Designing a nanobody against the bacterial protein CutA

A tryptophan on a β-strand is the most distinctive residue of this site on CutA, a bacterial divalent-cation tolerance protein. The site also takes in several glutamates, the ends of two helices and a loop carrying histidine, proline and tyrosine. The binder is a 124-residue nanobody (VHH), numbered sequentially along its chain rather than by an antibody scheme.

Target sequence: MLVVLCTCPPDQANRIAKVLVEQRVAACVNVTPSVQSIYRWQNELQKEEEALLLIKTSEAVWPALEKTLQQLHPYEVPEIIALPVARAATSYQRWVEENLCTD

Starting nanobody: QVKLEESGGGSVQTGGSLRLTCAASGRTDSIKGMGWFRQAPGKEREFVSGIYLKNGYTGYADSVKGRFTISRDNAKNTVDLQMNSLKPEDTAIYYCAATTRPKAGFSVSSIDYWGQGTQVTVSS

The predicted pose of the binder on its target:
């Protein structure tokens, strides 16, 4: 099981989350509506408001998820980072797998 | 650099329509998103609508959703804002905006280039 972290413009978050679940490349997406992103651009520190998506998926579905997310995401260089889940409650892990596209 | 020129502003009655156009010139290959902000008297500049050049996705402020439509012409480097069902609260100076950042949305702080602004006035 994977948790995928993705940031995006706040006005795009619900659209992206909905499509990922509808296409069954994610079982669930949590939307954190406001995070502060701090980064360097042209040698200056920037502060931007973004939404953070917490996407639950599987190793098997990851290639389809990444492809779909790249197509949906408005940024040329989107933040998409997959983290392995060390442990999950058995009923939750089963529910996640049942809600993903296997084919 | 990038220069942005707006046109199409003016006065209209409630329920009317206007079409704003923004033409970009100069280093237009650096532009990653284009859109519109507005500033009413005594208020801060706020997002209205934007279009991301990577895949053409659009965003709208809630207050204009369903009434305004943003579109672009890649060949001419222009972005249009069709404003329908105008209300007095839409009265503002409208600014064309462009970002060159590969991972930023539309916020005042993420905008690298601004137009001079065009007045839109909606009367009762």
């Amino acid at each position: 099981m994977l948790v995928v972290l993705c940031t995006c413009p706040p006005d795009q978050a619900n659209r992206i989350a909905k499509v990922l679940v509808e296409q069954r490349v994610a079982a669930c997406v949590n939307v954190t509506p406001s995070v502060q992103s701090i980064y360097r651009w042209q040698n200056e520190l920037q502060k931007e408001e973004e939404a953070l998506l917490l996407i639950k998926t599987s190793e098997a579905v990851w290639p389809a998820l990444e492809k779909t997310l790249q197509q949906l995401h408005p940024y040329e260089v989107p933040e998409i980072i997959a983290l392995p889940v060390a442990r999950a409650a058995t009923s939750y892990q089963r529910w996640v797998e049942e809600n993903l596209c296997t084919d | 650099q990038v220069k942005l020129e707006e046109s199409g502003g003016g006065s209209v009655q409630t329920g009317g329509s206007l079409r704003l156009t923004c033409a970009a010139s100069g280093r237009t290959d650096s532009i990653k998103g284009m859109g519109w902000f507005r500033q009413a008297p005594g208020k801060e500049r706020e997002f209205v609508s934007g279009i991301y050049l990577k895949n053409g996705y659009t965003g709208y402020a809630d207050s204009v959703k369903g009434r305004f439509t943003i579109s672009r012409d890649n060949a001419k480097n222009t972005v249009d804002l069709q404003m329908n069902s105008l209300k007095p609260e839409d009265t503002a100076i409208y600014y064309c905006a462009a970002t060159t950042r590969p991972k930023a949305g539309f916020s005042v702080s993420s905008i690298d280039y601004w137009g001079q602004g065009t007045q839109v006035t909606v009367s009762s």

The structures and effects on binding described here are computed estimates, presumably sensible but never measured. At the start, the nanobody's CDR1 reaches target E76, CDR2 lies against the helices and the H73–Y75 loop, and CDR3 extends toward target W41 and E48. Each design alters the parent sequence, meaning the best one so far, and is compared with it. Changes always refer to nanobody residues.

1. K54G in CDR2 and P102E in CDR3 are together predicted to be strongly deleterious. In the parent, K54 hydrogen-bonds to the target backbone at Q70, H73 and Y75, while P102 rests against target W41 and pairs with the backbone of E76 and V77. The variant has no reliable docked structure. Glycine removes the lysine side chain, and glutamate brings negative charge toward an acidic surface, so either change could be responsible.

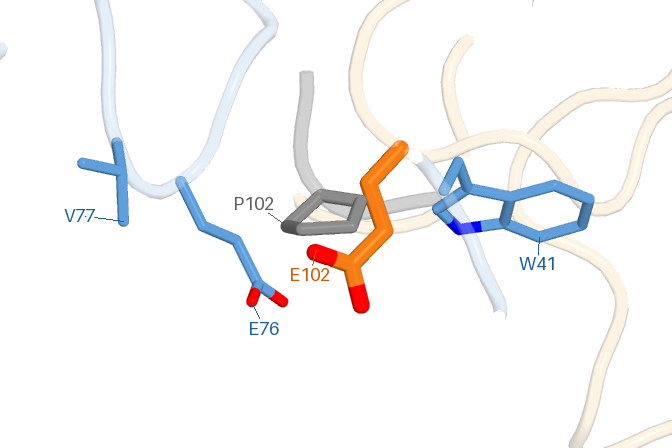
P102E near target W41, E76 and V77, with the old side chain in gray, the new one in orange and target residues in blue. These views use one predicted model apiece and draw its polar contacts as dashes; the text follows the consensus of the predictions, so the two can differ.

2. With Y52L in CDR2, predicted binding is much weaker. The tyrosine lies against target P9, Q12 and P74, whereas the leucine variant cannot be placed on the target with confidence. Aromatic rings stack well against prolines, and a shorter, branched side chain probably cannot span this patch.

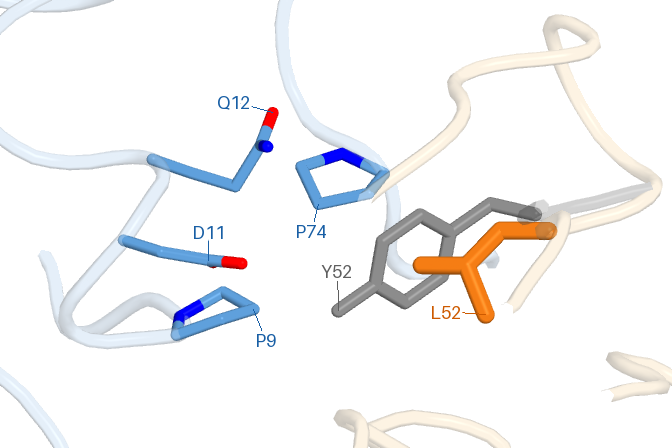
Y52L beside target P9, D11, Q12 and P74.

3. Combining K54R in CDR2 with S110T in CDR3 is predicted to be neutral. Arginine keeps the lysine's hydrogen bonds to the backbone of target Q70, H73 and Y75, suggesting that either long, basic side chain can serve. Threonine touches target E48 without the backbone hydrogen bond that serine makes. Nanobody S107 and S109 also lose their bonds to E48, while G105 gains one to target Y75. Neither change is kept.

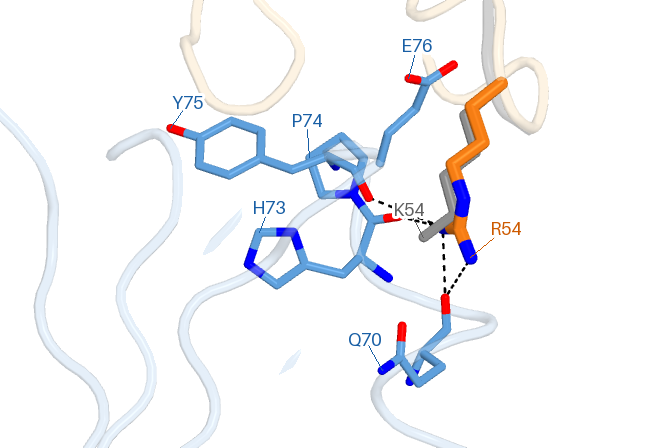
K54R with target Q70 and H73 through E76.

4. G59A in CDR2 and R101F in CDR3 leave predicted binding about the same. Position 59 only grazes the target near D11, as glycine or alanine. Phenylalanine gives up the arginine's hydrogen bond to target Q46 and salt bridge with E48, and lies against Y39 as well as W41. Aromatic contact may offset the lost polar interactions. The parent sequence stands.

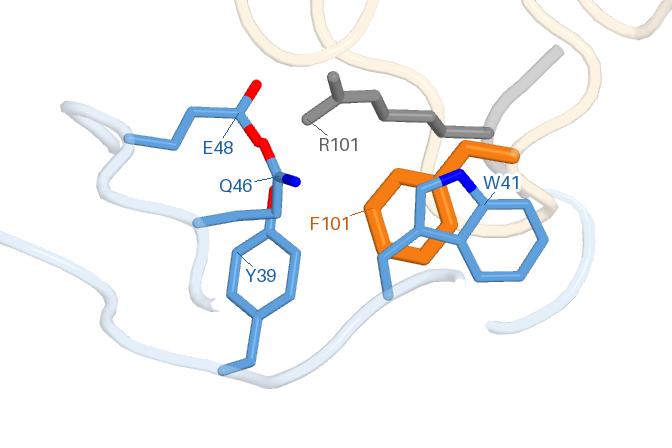
R101F among target Y39, W41, Q46 and E48.

5. S107K in CDR3 is predicted to be beneficial. Serine hydrogen-bonds to target E48, whereas the longer, positively charged lysine forms a salt bridge with E49, a plausible gain on a strand with consecutive glutamates. Elsewhere, nanobody Y52 acquires a hydrogen bond to target D11, R101 leaves target W41, and P102 loses its backbone pairing. This design becomes the parent sequence.

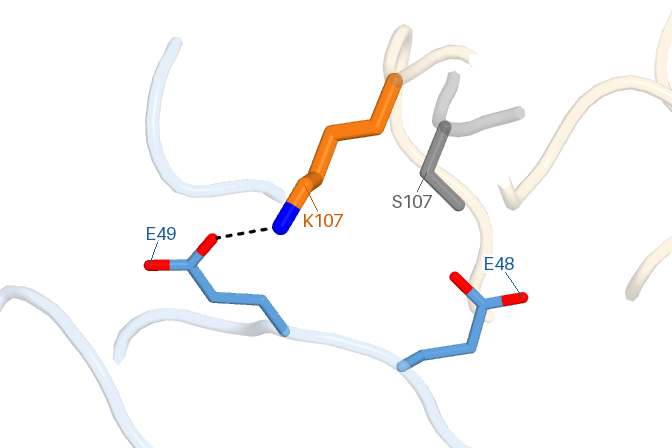
S107K next to target E48 and E49.

6. Predicted binding is far weaker when K32F in CDR1 accompanies R101V in CDR3. The parent's K32 forms a salt bridge with target E76, and its R101 forms one with E48. Both positive charges disappear, and no dependable complex emerges. Since design 4 tolerates an uncharged residue at 101, the loss of K32 or the shortness of valine may matter, but the pair cannot distinguish these explanations.

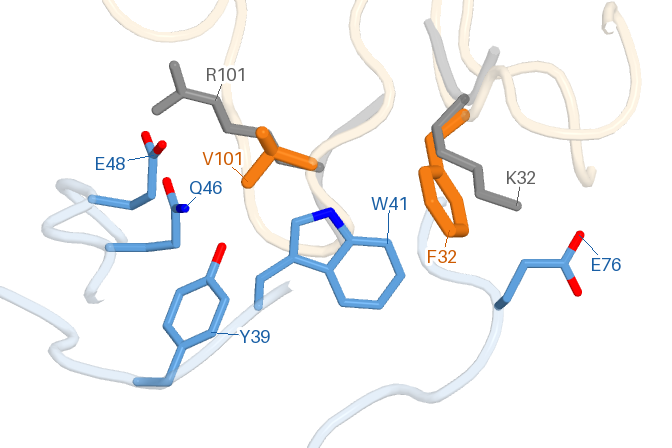
K32F and R101V with target Y39, W41, Q46, E48 and E76.

7. N55I in CDR2 and I111F in CDR3 give stronger predicted binding. Asparagine hydrogen-bonds to the backbone of target Q71, L72 and H73, while isoleucine nestles against L72, H73 and P74. Nonpolar contact may suit this junction of helix and loop. Position 111 has no lasting contact with the target before or after, although an indirect contribution remains possible. Both changes enter the parent sequence.

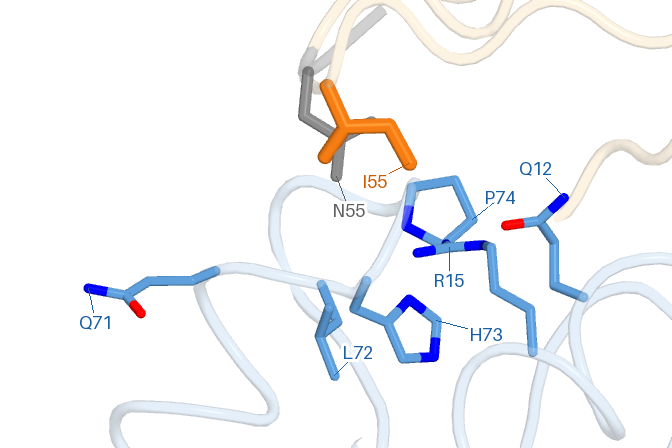
N55I near target Q12, R15 and Q71 through P74.

8. S110W in CDR3 is predicted to be deleterious. Serine hydrogen-bonds to target E48, but tryptophan finds no stable partner. Nanobody P102 also loses contact with target Y39, and K103 loses its hydrogen bond to target T7, which suggests that the bulky ring disturbs how the loop sits.

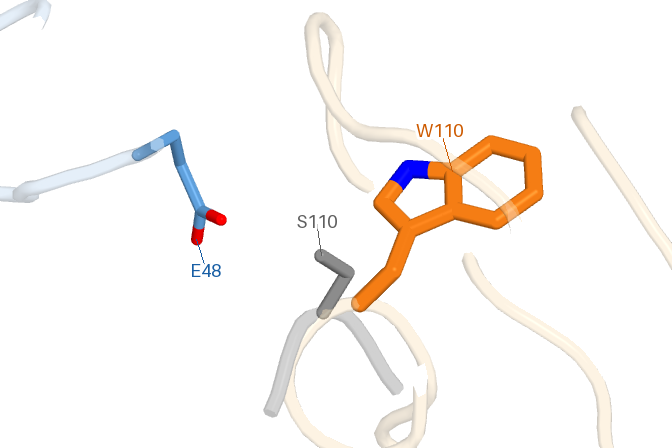
S110W beside target E48.

9. Two CDR2 changes, Y52N and Y57W, make predicted binding weaker. Asparagine retains only target P74, hydrogen-bonding to its backbone, and gives up the tyrosine's contacts with P9, D11 and Q12. Tryptophan at 57 stays against target Q12 and exchanges R15 for P9. The new ring may cover part of the vacated patch without replacing Y52, though the separate effects are unknown.

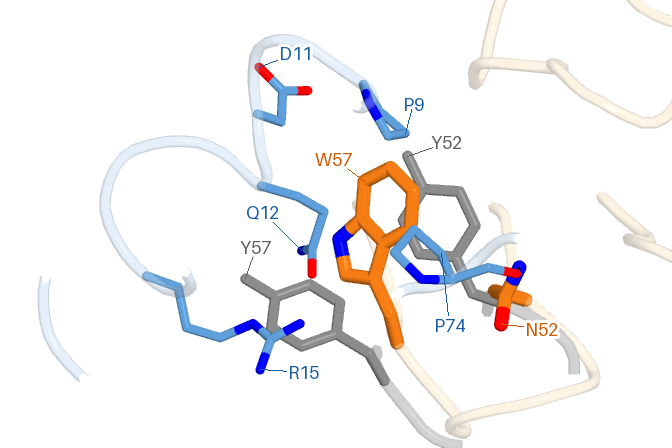
Y52N and Y57W with target P9, D11, Q12, R15 and P74.

10. The CDR3 pair R101K and D112N is predicted to be beneficial. Lysine lies against target W41 in place of the arginine's bonds to Q46 and E48, and N112 brushes W41 where aspartate has no persistent contact. Nanobody K107 adds a salt bridge with target E48 and a hydrogen bond to the backbone of E49. Lysine's methylene chain may suit the tryptophan ring, and removing an acid may help near so many glutamates, but neither change is tested alone. Both are carried forward.

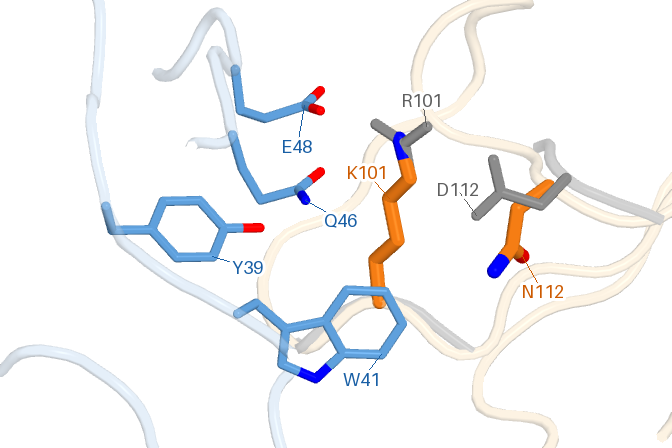
R101K and D112N with target Y39, W41, Q46 and E48.

11. For G105S in CDR3, the predicted effect is neutral. Glycine skims target P9, D11 and E48, and serine makes firmer contact with P9. Meanwhile nanobody F106 leaves target D11, and K107 loses the bonds it gains in design 10. A small side chain evidently fits here, but the parent keeps its glycine.

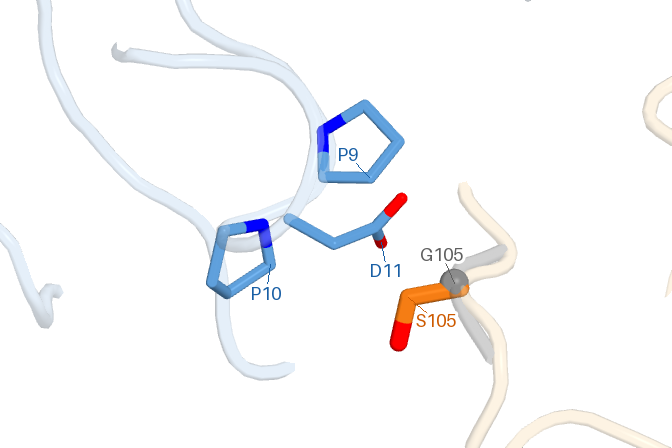
G105S near target P9, P10 and D11.

12. S110H in CDR3 weakens predicted binding. Histidine preserves the hydrogen bond to target E48. Nanobody F106 and K107 lose the same contacts as in the neutral design 11, so the contacts alone do not explain the result. Taken with S110W, it suggests that rings are too bulky at this position.

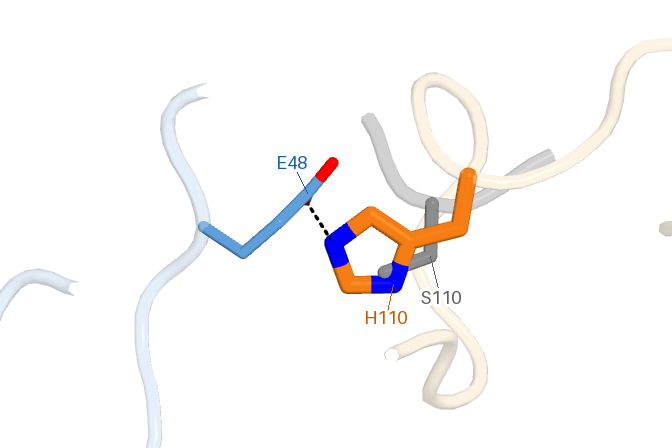
S110H beside target E48.

13. G33A in CDR1 makes no appreciable difference to predicted binding. Neither glycine nor alanine engages the target consistently. Nanobody F106 again loses its contact with target D11, which therefore seems dispensable. The change is not adopted.

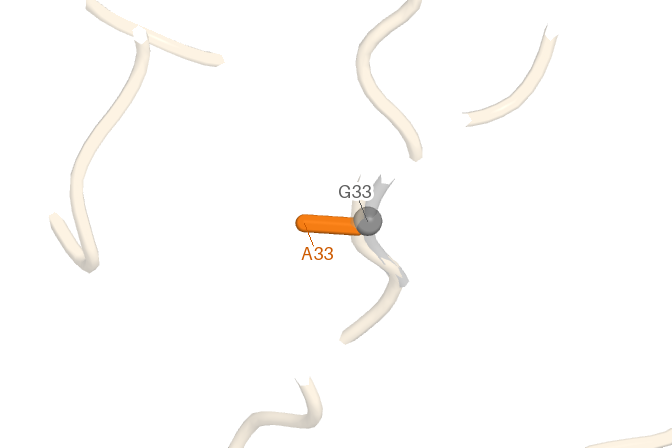
G33A, with no target residue near enough to be drawn.

14. Y52G with I55L, both in CDR2, is predicted to be highly deleterious. Leucine touches target L72, H73 and P74 just as isoleucine does, but glycine loses all the tyrosine's contacts with P9, D11, Q12 and P74. The missing ring is the likelier cause, in keeping with design 2, although neither change is isolated.

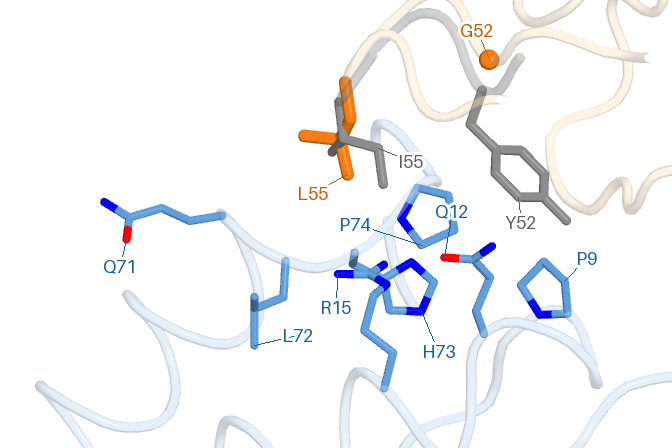
Y52G and I55L with target P9, Q12, R15 and Q71 through P74.

15. Y52R in CDR2 brings a large drop in predicted binding. Arginine still reaches target P9, Q12 and P74, and it replaces the hydrogen bond to D11 with a salt bridge. However, nanobody I55 loses target L72, and K107 loses its salt bridge with target E48. The local contacts do not account for so large a drop. A flexible, charged side chain may simply fit the prolines less well than a rigid ring.

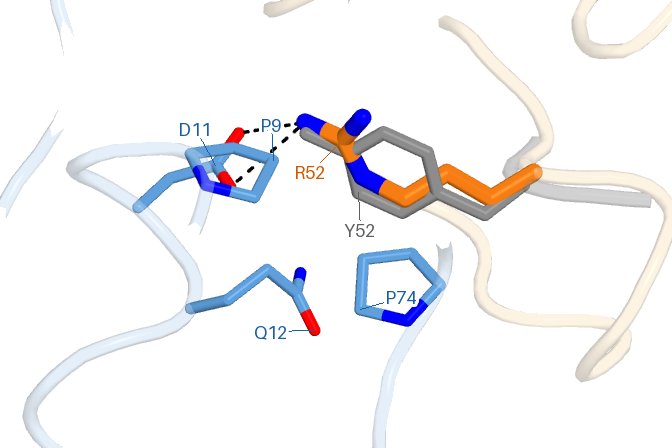
Y52R beside target P9, D11, Q12 and P74.

16. When A104P and G105S are made together in CDR3, predicted binding is weaker. Proline presses against target Y75, which alanine only grazes, and serine lightly touches P9. Nanobody P102 loses target Y39, and K103 loses target T7 and some of its contact with E50. Because G105S alone is neutral on this parent, the proline is the probable cause, perhaps by constraining the loop's backbone.

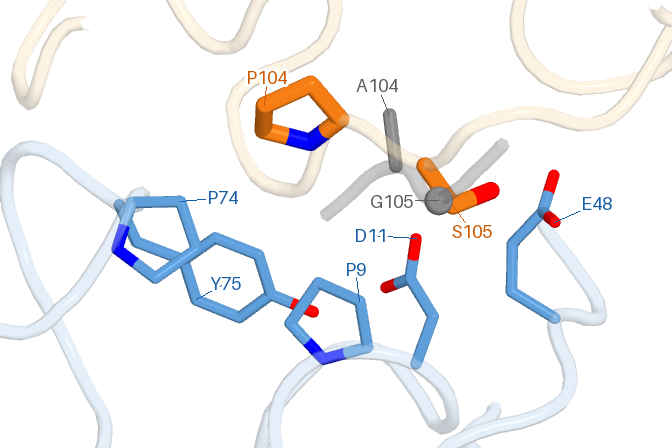
A104P and G105S with target P9, D11, E48, P74 and Y75.

17. L53F in CDR2 is predicted to be deleterious. Neither side chain holds a contact with the target. Yet the neighboring Y52 loses target P9 and D11, including its hydrogen bond, and nanobody Y57 takes over those contacts. The larger residue appears to act indirectly, by shifting CDR2.

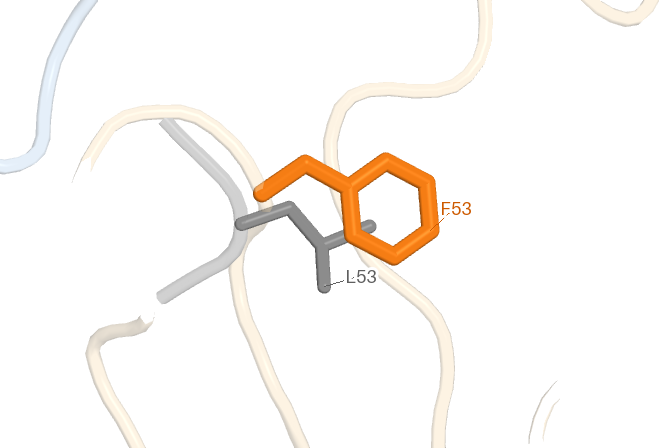
L53F, with no target residue near enough to be drawn.

The best sequence overall is design 10, which carries N55I, R101K, S107K, I111F and D112N. Its interface is modelled with confidence, and its predicted binding is much stronger than that of the starting nanobody.

Final nanobody: QVKLEESGGGSVQTGGSLRLTCAASGRTDSIKGMGWFRQAPGKEREFVSGIYLKIGYTGYADSVKGRFTISRDNAKNTVDLQMNSLKPEDTAIYYCAATTKPKAGFKVSSFNYWGQGTQVTVSS

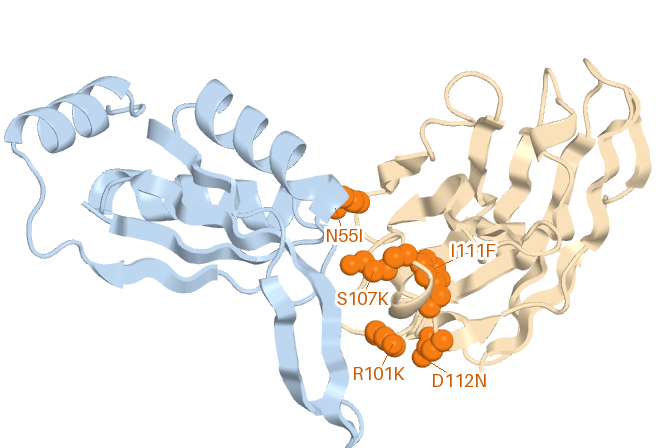
The final complex, with the target in pale blue, the nanobody in pale orange and the side chains that differ from the start as orange spheres.

Against this site, the predictions favor a CDR2 that covers the prolines and helix ends. The clearest preference is for tyrosine at nanobody position 52, spanning target P9, D11, Q12 and P74. Beside it, the favored design has a nonpolar residue at 55 against target L72, H73 and P74, a long basic residue at 54 bonding to the target backbone, and Y57 against target Q12 and R15.

The acidic part of the site favors positive charge in the predictions. Nanobody K107 pairs with target E48 and E49, K103 with E50 and E79, and K32 with E76, although only K107 is supported by a single change. Nanobody T100, K101 and P102 lie against target W41, and a small polar residue at 110 hydrogen-bonds to target E48.

The predictions argue against replacing Y52, placing rings at 53 or 110, and introducing proline at 104. Changing K54 with P102, or K32 with R101, to the residues tried here is also strongly disfavored. An added contact, even a salt bridge, is not expected to help unless the loops around it stay well seated.